# Reshaping a nanobody against gluconolactonase

The nanobody covered a loop-rich surface of Zymomonas mobilis gluconolactonase, where acidic side chains mixed with aromatic rings and a few arginines. All structures and binding changes described here were computed, not observed.

Target sequence: NGSTIGKITKFSPRLDAILDVSTPIEVIASDIQWSEGPVWVKNGNFLLFSDPPANIMRKWTPDAGVSIFLKPSGHAEPIPAGQFREPGSNGMKVGPDGKIWVADSGTRAIMKVDPVTRQRSVVVDNYKGKRFNSPNDLFFSKSGAVYFTDPPYGLTNLDESDIKEMNYNGVFRLSPDGRLDLIEAGLSRPNGLALSPDETKLYVSNSDRASPNIWVYSLDSNGLPTSRTLLRNFRKEYFDQGLAGLPDGMNIDKQGNLFASAPGGIYIFAPDGECLGLISGNPGQPLSNCCFGEKGQTLFISASHNVVRVRTKTFG

Starting nanobody: QVQLQESGGGLVQPGSSLRLSCAASGFTFSNYWMHWVRQAPGKGPEWVSVISYSGGNKNYATSVKGRFSISRDNPSKTLYLQMNSLRPEDSAVYYCARESGWDRYEKGSYYFDYRGQGTQVTVSS

Predicted complex (target, then binder):
């Protein structure tokens, strides 16, 4: 509708290959309770995104604007009183099977959704007989393995939830043949994640204000972590500058540039770790997640009550 | 200067209805998500309901869902709460509040930068 928000800040001339700082941050959806988990569905040319507290998965096209794709998107109604903060779906990706794979916080599972029939089915809902907390985000390898995070954000009282069965908040890898590995159990708030294009690195965000970090895991040939290093700590941005958000969703372009939510907006990091730029919302407006869509040169961003888009020179 | 003024409270019997109003001034009302919050004596604030910029999206605390209805009229800069089938536990001071943010990560609750002085609702037999 022509409205815009925020601004783009350049930290390095290397940003010029990725996007123009004068490019508008265009509002494409408003009136959303909390936007999350955008995914572009190439077959059909539309955006899906989650509204986890509303328990709705929403669809956007340029012709029709926003409509309801699934309601409920997560937990079946009625919602058990006092158990869920966010009964809806969250992170989403198109899987190798062409279906929408969903980190479903309210159902406490990784789910699949058929984009034509809208039928939902469970992919995995437990590890060694214990139910997941409330899966938040996911990312596929080229081989079809899926990495996903399991923080407690869907559950009332978070780590102290009456229904939480695990005493950790895990990062998991599900192989195409169904093997499920717990690959990280030590993060307090694992949230967004992405693979480098050569799949030698796994990026994982930690959404804890005490440890607001983006970590980089080195992966072996089996896709399992062998070591980790700190990409960035955001304590100064959160505490000293009072910037909105915590490390959250992320995505990656074909050149390996990481687009990662953190206090202040979406940060853009080169493969060598240099921070190139920042896409910000209005003051106080967090940007929680993003995805590339259309022909790969549109970055869609979940921005609290809005969904926005930014045109890029790079390809996702 | 931002002002929010609630009205429409009173003393009623159980099963009654009341309609609360909140007159807003000093800001662009249609740019903000608006909420109702209530506080009973000796208790902390309890979130009641939220309505989006346009009025197209609404949500309610489970304790009031099906009985209360939030609405807004952007031209007149007025927020409403229709309260039906009132119960003694609905007795509280009701405040309208302007949303300034949401701490999804730590507090799990909405931030409000302004609220009114409140209107008393008392439901007693």

Numbering is sequential along each chain, with no antibody scheme. Each trial made replacements in the working design, the best nanobody up to that point.

## Trial 1: serine in place of Gly56

Gly56 in CDR2 only grazed target Asp31. Serine produced no net change in predicted binding and was dropped. It hydrogen-bonded to Asp31, but neighbouring binder residues lost contacts, perhaps cancelling the benefit.

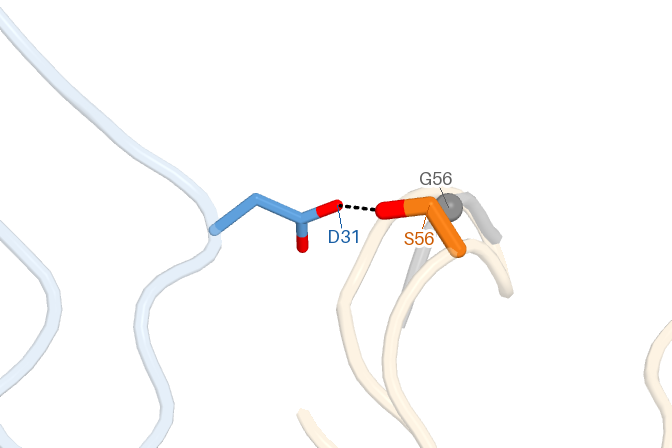
Serine (orange) in place of Gly56 (gray), with target Asp31 (blue). These views use one predicted model apiece and draw its polar contacts as dashes; some don't hold up in repeat predictions, and the text doesn't count them.

## Trial 2: isoleucine, tyrosine and serine in place of Val50, Trp102 and Lys107

Trp102 in CDR3 rested against target Trp34 and Pro53, while Val50 (CDR2) and Lys107 (CDR3) had no steady partners. The replacements greatly strengthened the modelled association and were kept.

Ile50 reached target Gln33, Tyr102 retained Trp34, and Ser107 brushed Arg85. Binder Asn59 also bonded to the target's Pro53 backbone, and binder Lys65 paired with target Glu77. The larger isoleucine may have filled a gap, though no replacement was tested alone.

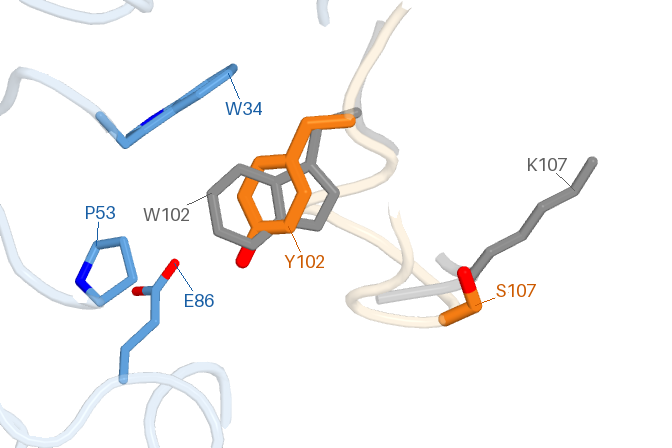
Tyrosine and serine in place of Trp102 and Lys107, with target Trp34, Pro53 and Glu86.

## Trial 3: glutamine, tyrosine, lysine and histidine in place of Trp33, Ser52, Gly56 and Arg104

Trp33 in CDR1 lay against target Asp31, Ile32, Gln33 and His305. Ser52 in CDR2 hydrogen-bonded to Asp31, which Gly56 grazed. Arg104 in CDR3 formed salt bridges with target Glu36, Glu86 and Asp248.

The predicted consequence was much weaker binding, and the set was discarded. No reliable pose emerged, but losing both a broad ring and a long positive side chain was a plausible cause.

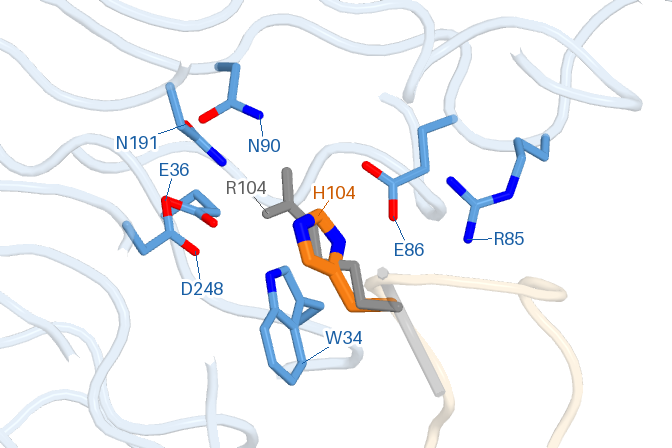
Histidine in place of Arg104, with target Trp34, Glu36, Glu86 and Asp248.

## Trial 4: valine, tyrosine and threonine in place of Ile50, Asn59 and Ser100

Ile50 touched target Gln33, and Asn59 in CDR2 hydrogen-bonded to Gln33 and the Pro53 backbone. Ser100 in CDR3 had no steady contact. Predicted affinity stood far below that of the working design, which was retained.

Val50 lost its contact and Thr100 made none. Tyr59 leaned on target Gln33 and Ala54 and bonded to Arg58, which binder Asn57 released. The bulky ring may have disturbed a network suited to a small amide, although the shorter valine could also have mattered.

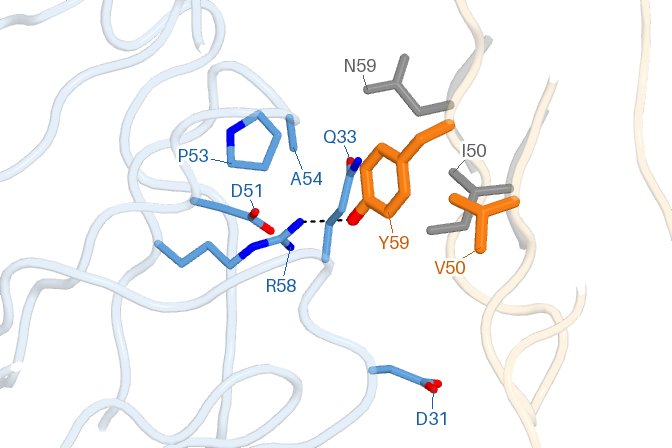
Tyrosine and valine in place of Asn59 and Ile50, with target Gln33, Pro53, Ala54 and Arg58.

## Trial 5: tyrosine, asparagine, lysine, histidine and methionine in place of Trp33, Tyr53, Gly56, Asn59 and Tyr102

The old residues, spread over all three CDRs, met the target from Asp31 to Trp34, plus Pro53 and His305. By the prediction, binding probably deteriorated sharply, and nothing was kept. The pose was too uncertain to single out a cause.

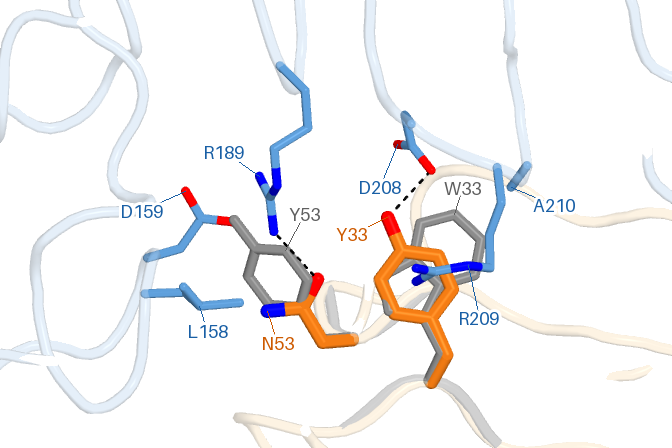
Tyrosine and asparagine in place of Trp33 and Tyr53, with the old binder overlaid on the new pose and target Leu158, Asp208 and Arg209 drawn.

## Trial 6: serine, glutamate, serine, threonine and threonine in place of Asn31, Gly56, Asn57, Lys58 and Tyr111

Asn57 in CDR2 bonded to target Arg58 and the Asp31 backbone, with Gly56 nearby. Asn31 (CDR1), Lys58 (CDR2) and Tyr111 (CDR3) lacked steady contacts. Predicted affinity probably rose slightly above the working design's, and all five were carried forward.

Ser57 kept only the backbone bond, Glu56 brought a negative charge near target Asp31, and the others still had no partners. These contacts did not explain the gain.

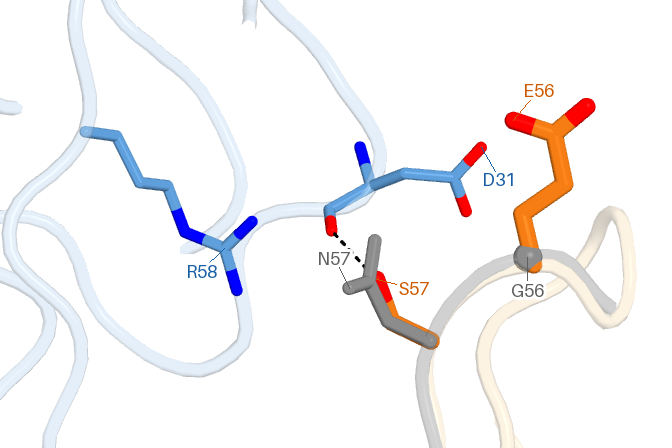
Serine and glutamate in place of Asn57 and Gly56, with target Asp31 and Arg58.

## Trial 7: tyrosine and serine in place of Trp33 and Glu56

Trp33 covered target Asp31, Ile32, Gln33 and His305, while Glu56 sat near Asp31. Introduced into the working design, the pair produced a large loss in predicted binding and was rejected.

Ser56 skimmed target Asp31. Tyr33 bonded to the target's Ile32 backbone but no longer packed against Ile32 or Gln33. A hydrogen bond apparently could not make up for tryptophan's wider face.

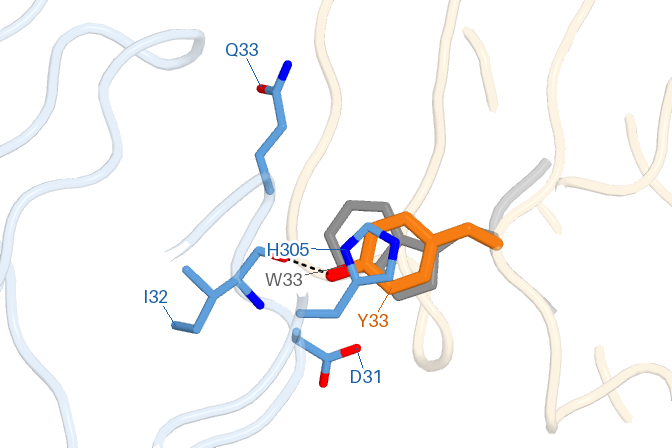
Tyrosine in place of Trp33, with target Asp31, Ile32, Gln33 and His305.

## Trial 8: threonines in place of Ser54 and Ser57

Both CDR2 serines hydrogen-bonded to target Asp31. The threonines did not appreciably alter the modelled association and were left out. They kept those bonds and added packing, suggesting that the hydroxyls mattered more than extra methyl groups.

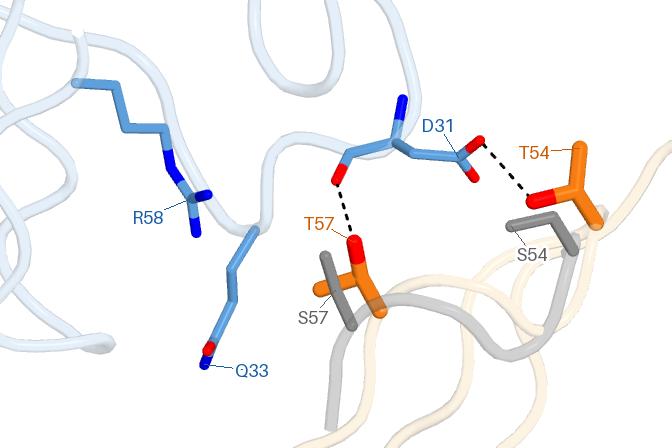
Threonines in place of Ser54 and Ser57, with target Asp31, Gln33 and Arg58.

## Trial 9: serine and isoleucine in place of Glu56 and Thr62

Glu56 lay near target Asp31, and framework Thr62 brushed target Ile79 and Ala81. The computed consequence was preserved binding, so the working design stayed. Ser56 removed the like charge and Ile62 settled against both nonpolar residues, but neither contact seemed to limit the design.

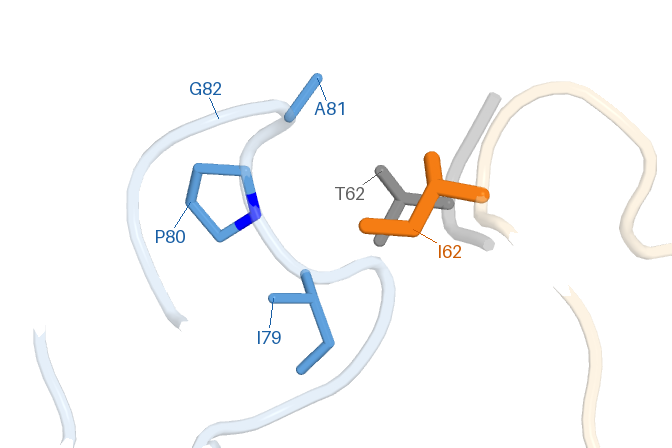
Isoleucine in place of Thr62, with target Ile79 and Ala81.

## Trial 10: arginine and tyrosine in place of Tyr53 and Gly101

Tyr53 in CDR2 rested on target Ser30 and Asp31, while Gly101 in CDR3 had no steady partner. Predicted affinity stood slightly above the working design's, and both replacements were kept.

Arg53 only grazed target Asp31, and Tyr101 made no lasting contact. However, binder Glu106 gained a salt bridge with target Arg209, and binder Arg104 packed against target Tyr153. Positive charge near Asp31 or a subtly reshaped CDR3 might have helped.

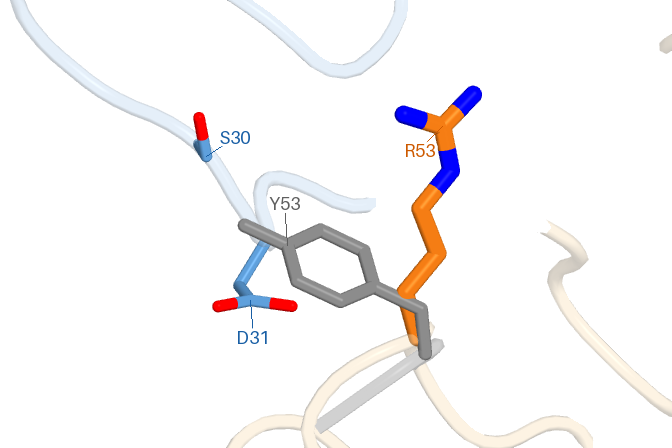
Arginine in place of Tyr53, with target Ser30 and Asp31.

## Trial 11: serine, tyrosine and serine in place of Glu56, Ser57 and Tyr101

Glu56 skimmed target Asp31, Ser57 bonded to its backbone, and Tyr101 lacked a partner. Modelled binding probably deteriorated a little, and the set was dropped.

Ser56 bonded to target Asp31 and Tyr57 to Gln33, but binder Asn59 lost its bond to target Pro53. Crowding in CDR2 or the removal of Tyr101 could have been responsible.

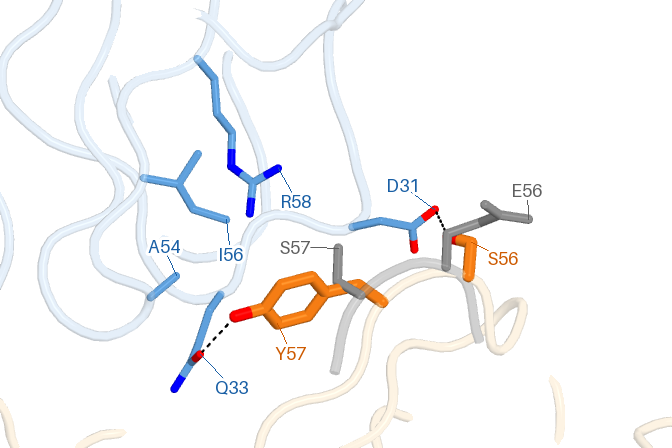
Tyrosine and serine in place of Ser57 and Glu56, with target Asp31, Gln33 and Ala54.

## Trial 12: glutamine, tyrosine and glutamate in place of Asn59, Glu99 and Arg104

Asn59 bonded to target Gln33 and Pro53, Glu99 in CDR3 to target His305, and Arg104 to the three target carboxylates. Predicted affinity probably sank far below the working design's, and the variant was discarded. No dependable pose was found, though glutamate would be expected to repel that acidic cluster.

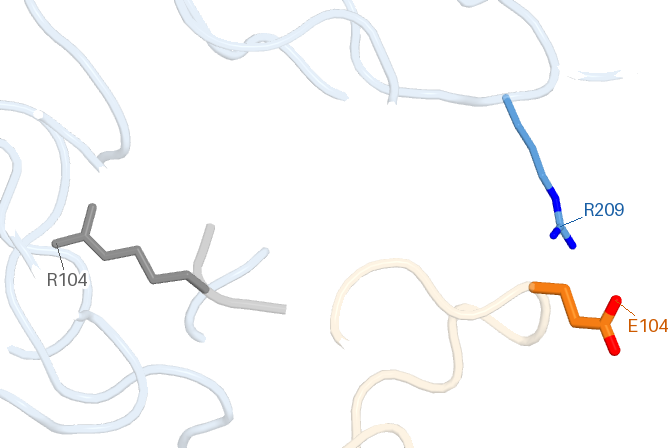
Glutamate in place of Arg104, with the old binder overlaid on the new pose and target Arg209 drawn.

## Trial 13: isoleucine in place of Trp33

Trp33 still spanned target Asp31, Ile32, Gln33 and His305. Isoleucine alone produced a large loss in predicted binding and was rejected. Its pose was uncertain, but the result suggested that hydrophobicity without a broad, flat ring was insufficient.

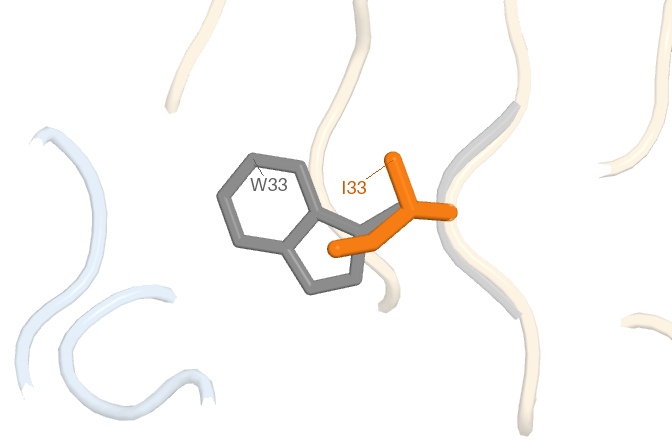
Isoleucine in place of Trp33, with the old binder overlaid on the new pose.

## Trial 14: serine and threonine in place of Glu56 and Tyr101

Glu56 lightly touched target Asp31, and Tyr101 had no steady contact. The pair slightly weakened the modelled association and was not kept.

Ser56 bonded to target Asp31 and Thr101 found no partner, while binder Tyr102 and Glu106 lost their links to target Glu86 and Arg209. Since Ser56 had looked neutral in trials 1 and 9, Tyr101 may have been supporting the shape of CDR3.

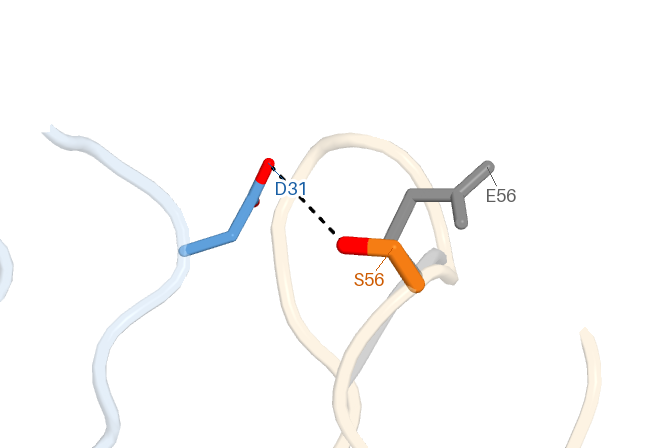
Serine in place of Glu56, with target Asp31.

## The resulting design and the target's preferences

The best design came from trial 10, with a confidently modelled interface and far better predicted binding than the start.

Final nanobody: QVQLQESGGGLVQPGSSLRLSCAASGFTFSSYWMHWVRQAPGKGPEWVSIISRSGESTNYATSVKGRFSISRDNPSKTLYLQMNSLRPEDSAVYYCARESYYDRYESGSYTFDYRGQGTQVTVSS

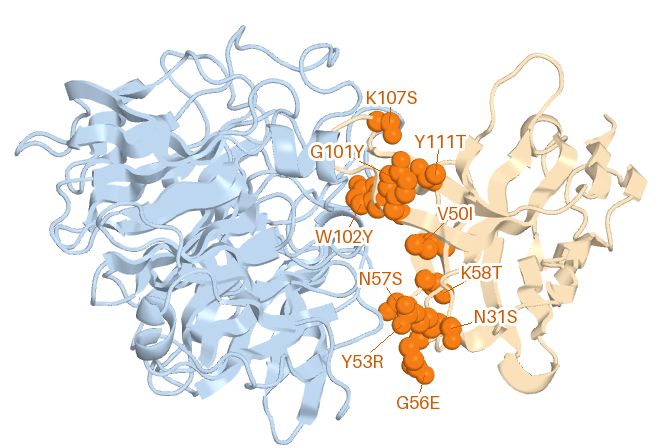
The final complex, with the target pale blue, the binder pale orange and side chains differing from the start as orange spheres.

The predictions favored tryptophan at binder position 33 and, on evidence from grouped replacements, arginine at 104 facing target Glu36, Glu86 and Asp248. In CDR2 they favored small hydroxyl side chains at 52, 54 and 57 around target Asp31, with Ile50 and Asn59 meeting target Gln33. In CDR3 they favored Tyr102 against target Trp34, and possibly Tyr101 as indirect support. Binder Glu99, Tyr105, Glu106 and Tyr110 also made contacts but were never tested individually.

The changes to avoid, by these predictions, were shrinking Trp33, removing the positive charge at 104 and, less certainly, putting bulky rings at 57 or 59. Extra contacts at 56 or 62 brought no evident benefit.